Redesigning a minibinder against lumazine synthase

Our target is 6,7-dimethyl-8-ribityllumazine synthase: MAIFEGSFTTASNLKVGIVVARFNDLITNKILSGCLDCLKRHGLDTSETSETLDIVWVPGSFELPIAAKTLLKKSNYDVLISLGAVIRGETSHYDVVISEASKGIAQVSYDYDVPIIFGVLTTDSMQQALERAGIKNNLGWNYALQAIEMGSLIKNLN

Our starting binder has 64 residues: QLRFESEEEMLEFVIEFLESMAENAVQLYNYLRRNGYSREEAIEQAKQFVTEYLEELIDILENQ

A model of the two together, with the target as the first chain:
């Protein structure tokens, strides 16, 4: 029996791509900050000159799949992180945006054999979103942990 | 539960909140117009978005 697990001590060996939605940027900026902090503390170069981290901004969560696909066509990444925030009641398209973003990200991940973390925060209110993207309790940190784990796992299996 | 440690922190949050609201309202309006909504429909939905955003801000401030 073989057991395979990701590693948290080899993040400096990963090439990471982040696609992030600008809509609800009050939230997505905080989530992105949590991601970058986690990556940096695990040894990834998060400086402006980094060759192992790329960040792509898109208008909204609906555009996350096409951006992820385009990024994977451009370069070899070990893992992507998709970030967004969709708050119930902001648009009549709430469920459609979540469904299409989720389905699209999963499809791109399977088409390119690259893990993509689905970090689209979905809440009933702005206050709930702010609480989950706070300094002490930031889901962005957890999304980056998942990316380090999955990126290293898939890299080791190949 | 969101809590501010100082008046300065609260003011910075309010300013940031309002800036984001304005930017997102314009993005929503432009998105709707690009997708075939009339000016009147796009304005009405942007107004509703702003109203909901402001109600959230007021609730946050009242719970301090």
């Amino acid at each position: 029996m073989a057991i395979f697990e990701g590693s948290f001590t080899t993040a400096s060996n990963l090439k990471v791509g982040i696609v992030v939605a600008r809509f609800n940027d009050l939230i997505t900026n905080k989530i992105l900050s949590g991601c970058l902090d986690c990556l940096k503390r695990h040894g990834l170069d998060t400086s402006e000159t980094s060759e192992t981290l790329d960040i792509v901004w898109v208008p909204g969560s609906f555009e996350l799949p096409i951006a992820a696909k385009t990024l994977l066509k451009k370069s070899n990444y070990d893992v992507l992180i998709s970030l967004g925030a969709v708050i119930r009641g902001e648009t009549s398209h709430y469920d459609v945006v979540i469904s299409e973003a989720s389905k699209g990200i999963a499809q791109v991940s399977y088409d390119y054999d690259v893990p993509i973390i689905f970090g689209v925060l979905t809440t009933d209110s702005m206050q709930q979103a702010l609480e989950r993207a706070g300094i002490k309790n930031n889901l962005g940190w957890n999304y980056a942990l998942q990316a380090i784990e999955m990126g290293s796992l898939i890299k080791n299996l190949n | 539960q969101l809590r501010f440690e100082s008046e300065e922190e609260m003011l910075e949050f309010v300013i940031e909140f309002l800036e984001s609201m304005a930017e997102n309202a314009v993005q929503l309006y432009n998105y709707l117009r690009r997708n075939g909504y009339s000016r009147e429909e796009a304005i009405e939905q942007a107004k509703q978005f702003v109203t909901e955003y402001l109600e959230e801000l007021i609730d946050i401030l009242e719970n301090q």

The binder lays two helices across the site. The first meets the target's Phe23, Asn24, Asp25 and Leu26, and reaches Leu130. The second faces the target's Phe23, Glu90, Met126 and Gln127. Nothing here is measured: every structure and every effect on binding is a computed prediction. Each design is compared with the best so far, which I call the working design.

1. We begin by changing binder glutamate 23 to arginine, and predicted binding goes up. The glutamate sits on the first helix near the target's Asp25, negative charge beside negative charge. Arginine forms a salt bridge with that aspartate, so the gain probably comes from turning repulsion into attraction. This becomes the working design.

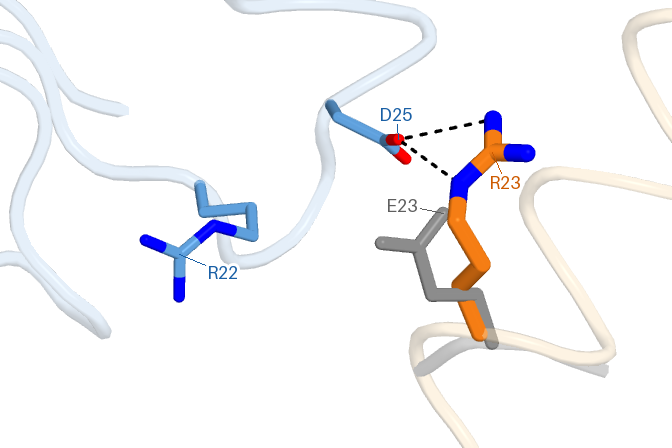
Glutamate 23 to arginine, with the old side chain gray, the new one orange, and target Arg22 and Asp25 blue. These views use one predicted model apiece and draw its polar contacts as dashes; only those that persist from model to model count as bonds in the text.

2. After asparagine 24 to serine and glutamine 27 to tyrosine, modelled binding improves. Serine preserves the contact with target Phe23 and the hydrogen bond to the target's Asn24 backbone. Tyrosine gives up glutamine's hydrogen bond to the target's Pro59 backbone, but spreads across Phe23, Pro59 and Gly60 and hydrogen-bonds to Glu63. That broader fit may outweigh contacts lost toward the binder's N-terminus, though neither change is tested alone. We keep both.

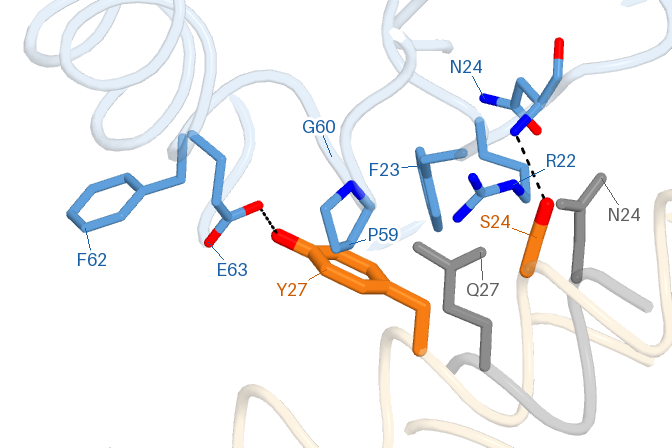
Glutamine 27 to tyrosine and asparagine 24 to serine, with target Phe23, Asn24, Pro59 and Glu63.

3. Here we model serine 24 to alanine with glutamate 56 to valine, and the pair appears to impair binding. Alanine still meets target Phe23, but the hydrogen bond to the target's Asn24 backbone disappears. Valine stays against target Met126, while binder Phe17 loses its contact there. The missing hydroxyl is a plausible cause, although valine may contribute. We keep neither.

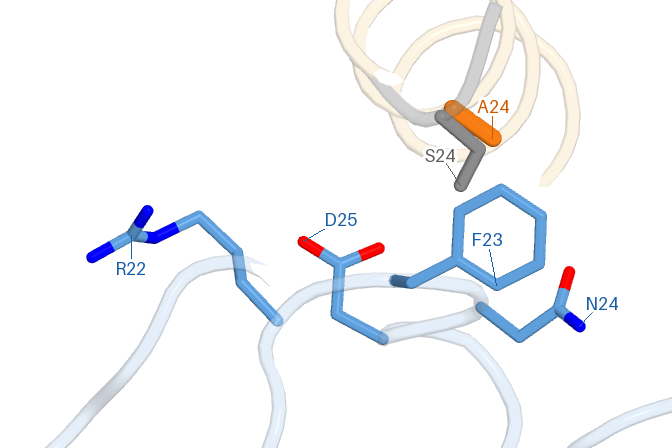
Serine 24 to alanine, beside target Phe23 and Asn24.

4. My prediction is that leucine 28 to asparagine, tyrosine 53 to valine and isoleucine 60 to alanine together weaken binding sharply. In the working design, Tyr53 rests on target Met126 and Ile60 on Gln127, while binder Leu28 only grazes the site. The variant cannot be placed reliably. Removing so much hydrophobic bulk may undermine both the interface and the binder's fold, and we discard it.

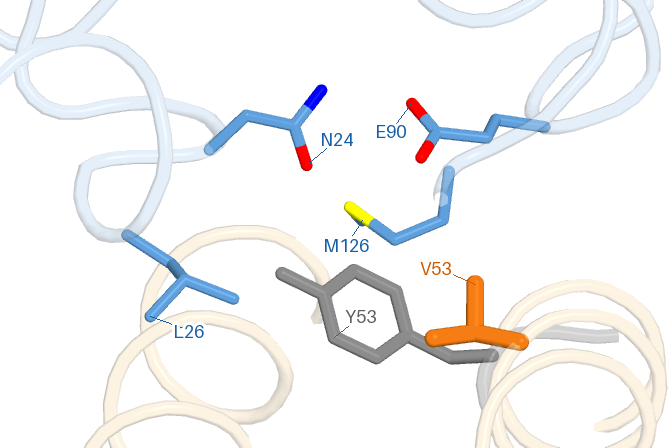
Tyrosine 53 to valine, overlaid on the earlier pose near target Glu90 and Met126.

5. With tyrosine 27 to phenylalanine, phenylalanine 49 to tyrosine and glutamate 56 to histidine, computed binding goes down. Phe27 now lies against the target's Arg22 and Phe23, losing Pro59, Gly60 and the Glu63 hydrogen bond. Binder Tyr49 trades target Glu90 for a hydrogen bond to Asn24, and His56 stays on target Met126. I suspect the hydroxyl lost at position 27, but cannot isolate it. All three are dropped.

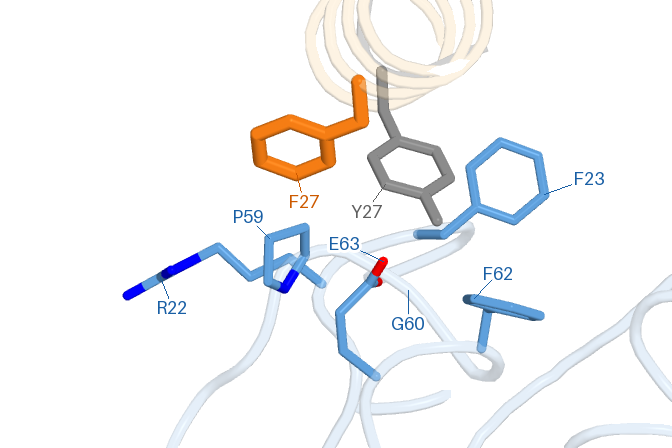
Tyrosine 27 to phenylalanine, among target Arg22, Phe23, Pro59, Gly60 and Glu63.

6. After glutamine 45 to glutamate and glutamate 56 to glutamine, predicted binding remains comparable. On the second helix, position 45 goes from marginal contact to a hydrogen bond with target Ser92, and Gln56 adds one to the target's Met126 backbone. These bonds may only repay the cost of taking polar groups out of water. The working design stands.

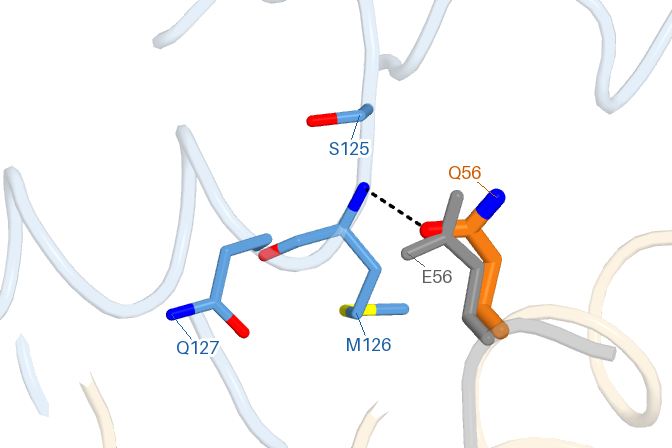
Glutamate 56 to glutamine, beside target Ser125, Met126 and Gln127.

7. Next we model phenylalanine 13 to leucine, which appears to impair binding. The ring on the first helix rests against target Leu130, whereas leucine merely brushes target Leu26. Binder Leu2 picks up contact with Leu130, evidently without compensating. Position 13 seems to need the ring's reach, so phenylalanine stays.

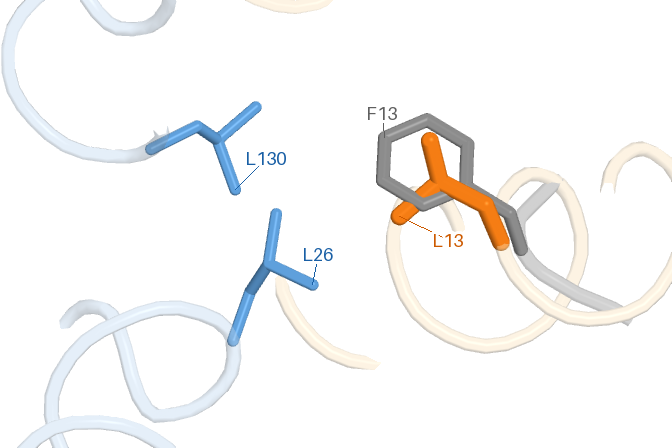
Phenylalanine 13 to leucine, with target Leu26 and Leu130.

8. I expect serine 20 to lysine, with glutamate 52 to proline, to weaken binding greatly. Ser20 hydrogen-bonds to the target's Asp25 side chain and to the backbone of Asp25 and Leu26; binder Glu52 just skims target Gly89 and Glu90. No dependable arrangement emerges for the variant. Lysine may be too long for serine's niche, and proline may disrupt the second helix. Neither is kept.

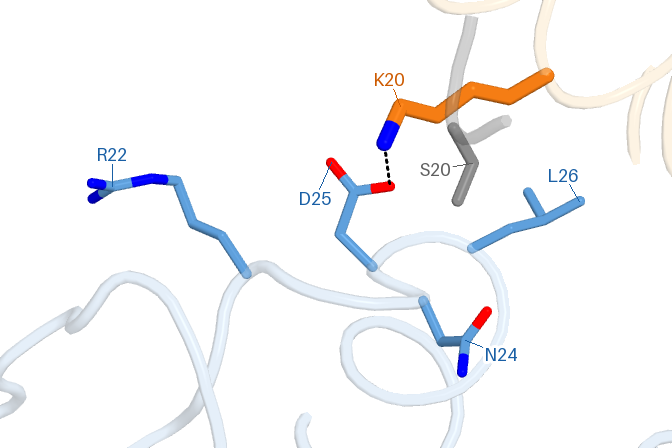
Serine 20 to lysine, near target Asn24, Asp25 and Leu26.

9. What happens with leucine 28 to asparagine and tyrosine 31 to leucine? Predicted binding falls. Position 28 is marginal to the interface either way, but Tyr31 lies against target Phe62 and His93, and its replacement finds no lasting partner. Binder Tyr37 also loses target His93, and Phe49 loses target Glu90. Losing the ring may be responsible, or asparagine may unsettle the helix. We drop both.

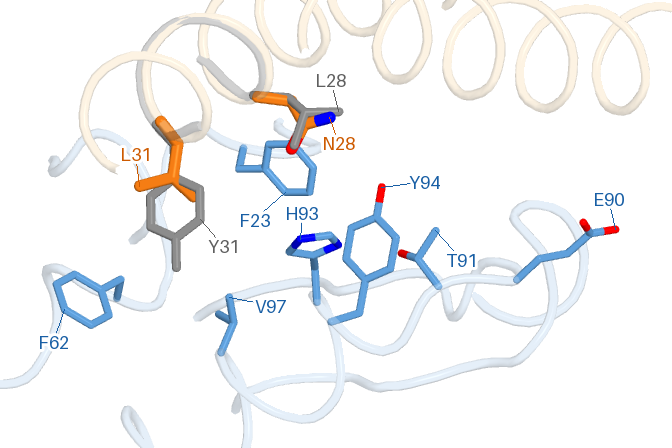
Leucine 28 to asparagine and tyrosine 31 to leucine, with target Phe23, Phe62 and His93.

10. After phenylalanine 13 to isoleucine, serine 20 to arginine and leucine 32 to glutamine, modelled binding deteriorates badly. The complex is too uncertain to read new contacts from. Gone are the ring against target Leu130 and the hydroxyl at target Asp25, both likelier causes than the loss of Leu32, which scarcely reaches target His93. The working design is unchanged.

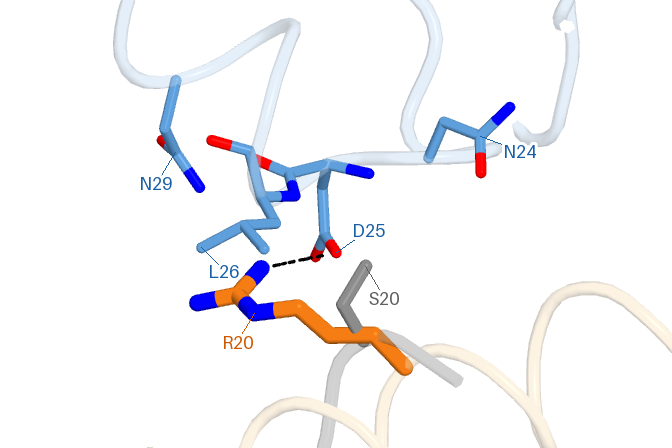
Serine 20 to arginine, near target Asp25, Leu26 and Asn29.

11. We model leucine 2 to valine, and it appears to leave binding unaffected. In the binder's N-terminal loop, valine settles against target Leu130, which leucine only grazes. Binder Gln1 and Tyr53 gain contacts with target Glu131 and Glu90, respectively. The contacts do not explain why no benefit follows, and leucine stays.

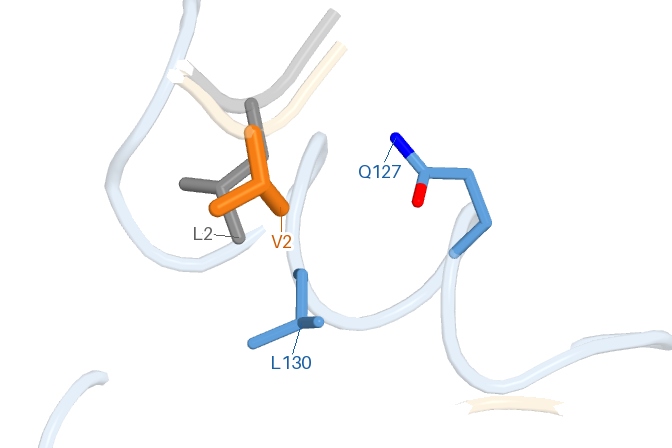
Leucine 2 to valine, beside target Gln127 and Leu130.

12. My prediction is that arginine 23 to serine, arginine 34 to tyrosine and isoleucine 60 to valine weaken binding. Serine gives up the salt bridge to target Asp25, valine hardly reaches target Gln127, and position 34 loses its faint contact with target Glu63. Binder Glu52 also ends up near the like-charged target Glu90. The salt bridge is my main suspect, given our first design. We discard the set.

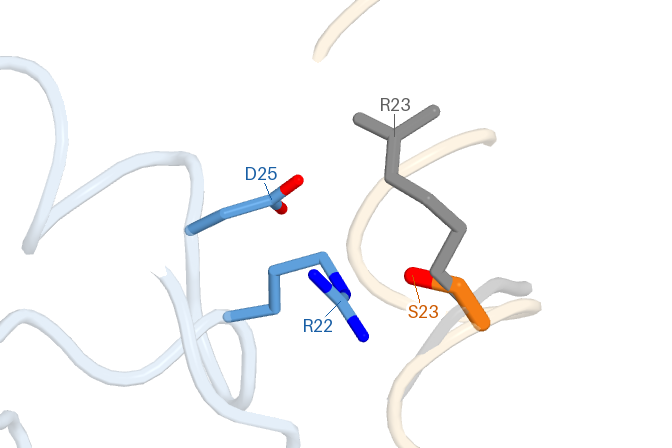
Arginine 23 to serine, with target Arg22 and Asp25.

13. With phenylalanine 17 to tryptophan and leucine 32 to valine, computed binding stays put. Tryptophan meets target Leu26 and Met126 just as phenylalanine does, and position 32 remains at the fringe of target His93. Despite some new contacts elsewhere, the larger ring seems to offer little, and neither change goes forward.

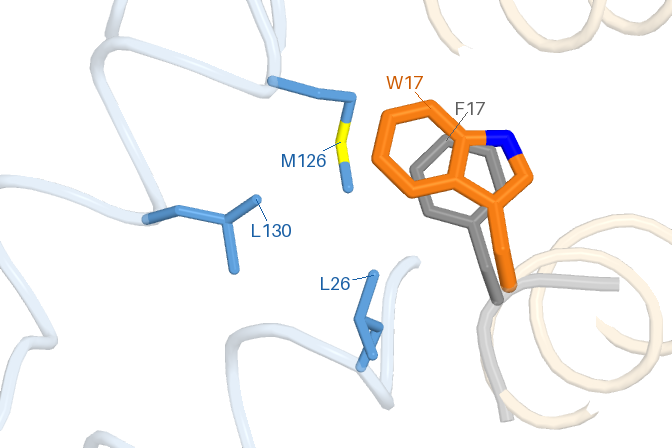
Phenylalanine 17 to tryptophan, among target Leu26, Met126 and Leu130.

14. After phenylalanine 17 to alanine, tyrosine 31 to phenylalanine and glutamate 56 to glutamine, predicted binding improves. Alanine keeps target Leu26 but releases Met126. Phe31 keeps target Phe62 and exchanges His93 for the hydrophobic Val97. Gln56 adds target Ser125 and a hydrogen bond to the Met126 backbone. Binder Glu16, Arg23 and Ile60 gain contacts too, so perhaps less bulk lets the helices settle closer. The credit belongs to the set, and all three join the working design.

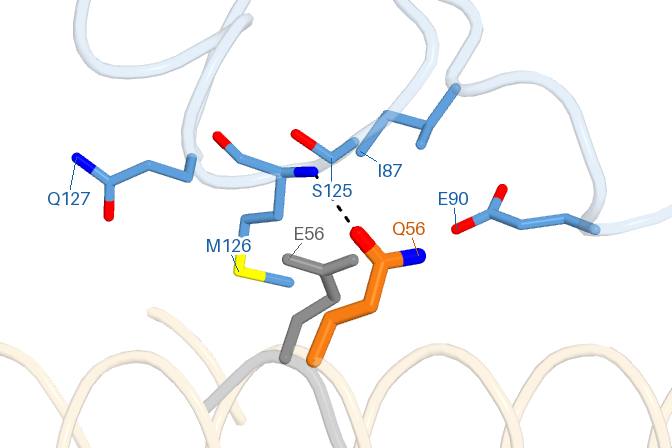
Glutamate 56 to glutamine, with target Ile87, Ser125, Met126 and Gln127.

15. Now we model leucine 2 to valine, asparagine 35 to arginine and tyrosine 37 to lysine, which together appear to enhance binding. Valine again meets target Leu130. Arginine brushes target Phe62 and Val96, where asparagine has no regular contact, while lysine loosens the connecting loop's contact with target His93. Since valine alone makes no clear difference earlier, the contacts leave this gain largely unexplained. We carry all three forward.

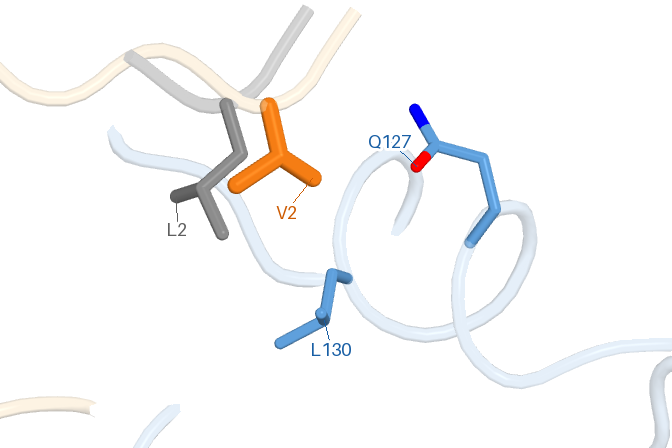
Leucine 2 to valine, near target Gln127 and Leu130.

16. I expect arginine 23 to glutamate, with leucine 57 to glutamine, to weaken binding severely. Arg23 lies along target Arg22 and pairs with Asp25, while binder Leu57 hardly meets target Met126. The variant has no trustworthy placement. Glutamate presumably restores the original repulsion, and a polar residue at position 57 may disturb the binder's own packing. Both are rejected.

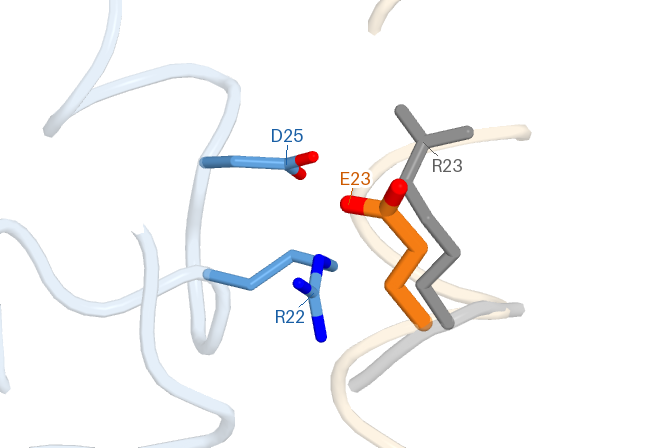
Arginine 23 to glutamate, overlaid on the earlier pose beside target Arg22 and Asp25.

17. With valine 2 to glutamine, predicted binding holds steady. Valine's contact with target Leu130 gives way to a light touch on Gln127 and Leu130. Leucine, valine and glutamine all seem acceptable here, perhaps because the chain end is flexible. We stay with valine.

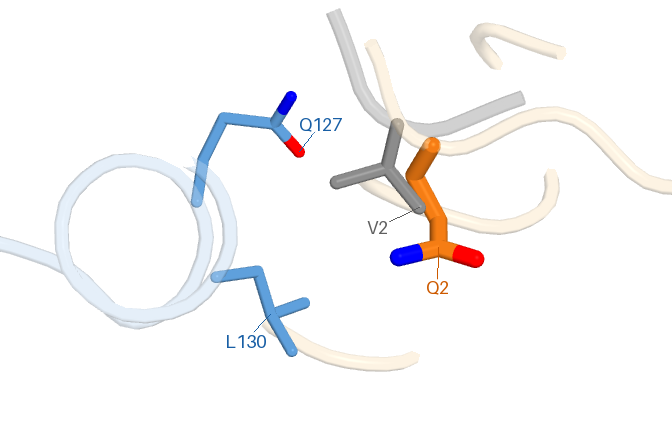
Valine 2 to glutamine, beside target Gln127 and Leu130.

18. After phenylalanine 49 to arginine, glutamate 52 to leucine and glutamine 56 to serine, modelled binding deteriorates. Arginine gains a salt bridge to target Glu90 and a hydrogen bond to Asn24, but abandons Phe23. Leucine makes less contact with target Gly89, and serine loses target Ser125 and the Met126 backbone bond. The new polar contacts apparently cannot cover these losses along the second helix, so we keep none of the changes.

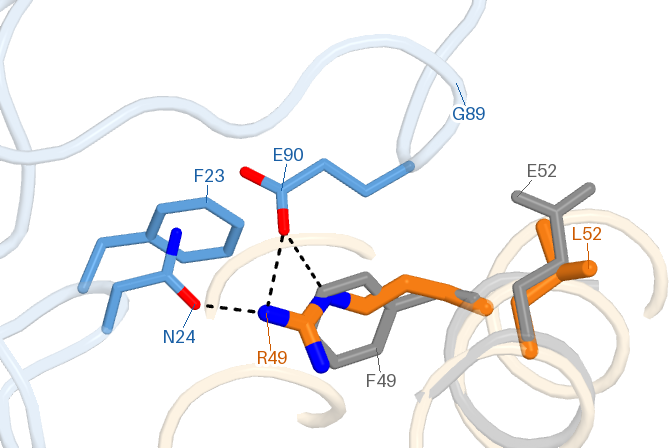
Phenylalanine 49 to arginine and glutamate 52 to leucine, with target Phe23, Asn24, Gly89 and Glu90.

19. My prediction is that serine 20 to arginine, on its own, weakens binding greatly. Arginine forms a salt bridge with target Asp25, but loses serine's hydrogen bonds to the Asp25 and Leu26 backbone. The binder shifts, with Ala17 leaving target Leu26 and Arg23 leaving target Arg22. This position probably needs a small hydrogen-bonding residue, which fits both earlier designs with long side chains here. Serine stays.

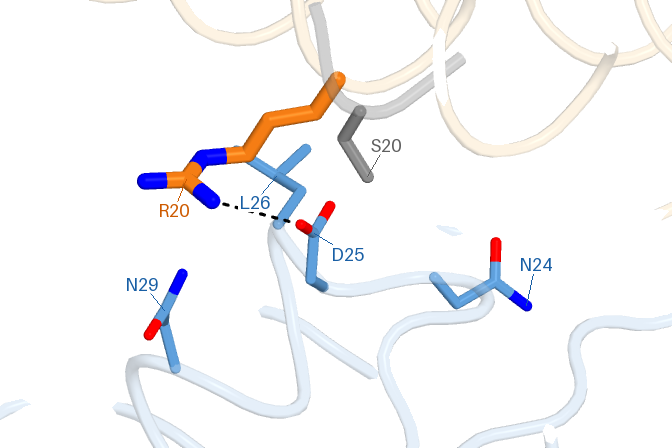
Serine 20 to arginine, among target Asn24, Asp25, Leu26 and Asn29.

The best overall is design 15, predicted to bind far better than the start: QVRFESEEEMLEFVIEALESMARSAVYLYNFLRRRGKSREEAIEQAKQFVTEYLEQLIDILENQ

It carries Val2, Ala17, Arg23, Ser24, Tyr27, Phe31, Arg35, Lys37 and Gln56, and its interface is modelled with confidence.

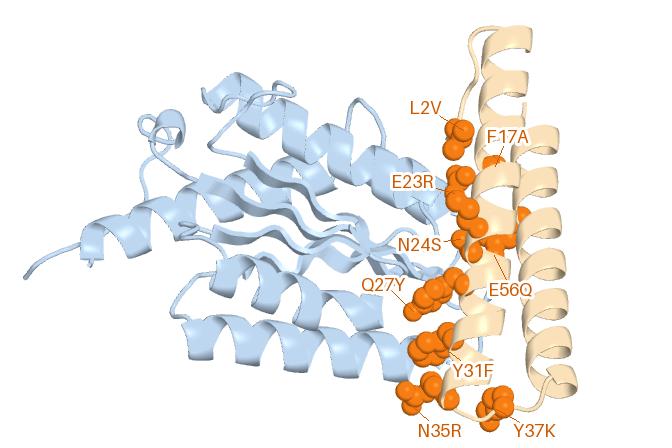
The final complex, with the target pale blue, the binder pale orange, and side chains that differ from the start as orange spheres.

So what does this target want? On the binder's first helix, the predictions favor small hydrogen-bonding residues, Ser20 and Ser24, against the target backbone from Asn24 to Leu26, and arginine at position 23 opposite target Asp25. They favor aromatic rings around that center: Phe13 at target Leu130, Tyr27 spanning target Phe23 to Glu63, and a ring at position 31 against target Phe62. On the second helix, they favor Phe49 at target Phe23, with Tyr53, Gln56 and Ile60 around target Met126. Many of these preferences rest on combined changes; those at positions 13, 20 and 23 are tested singly. Binder positions 2 and 17 look tolerant.

The predictions argue against a long side chain at binder position 20, a negative charge at 23, and probably proline or loss of hydrophobic bulk in the second helix. A new salt bridge looks worthwhile where it replaces repulsion, but a poor trade where it costs backbone hydrogen bonds or aromatic contact.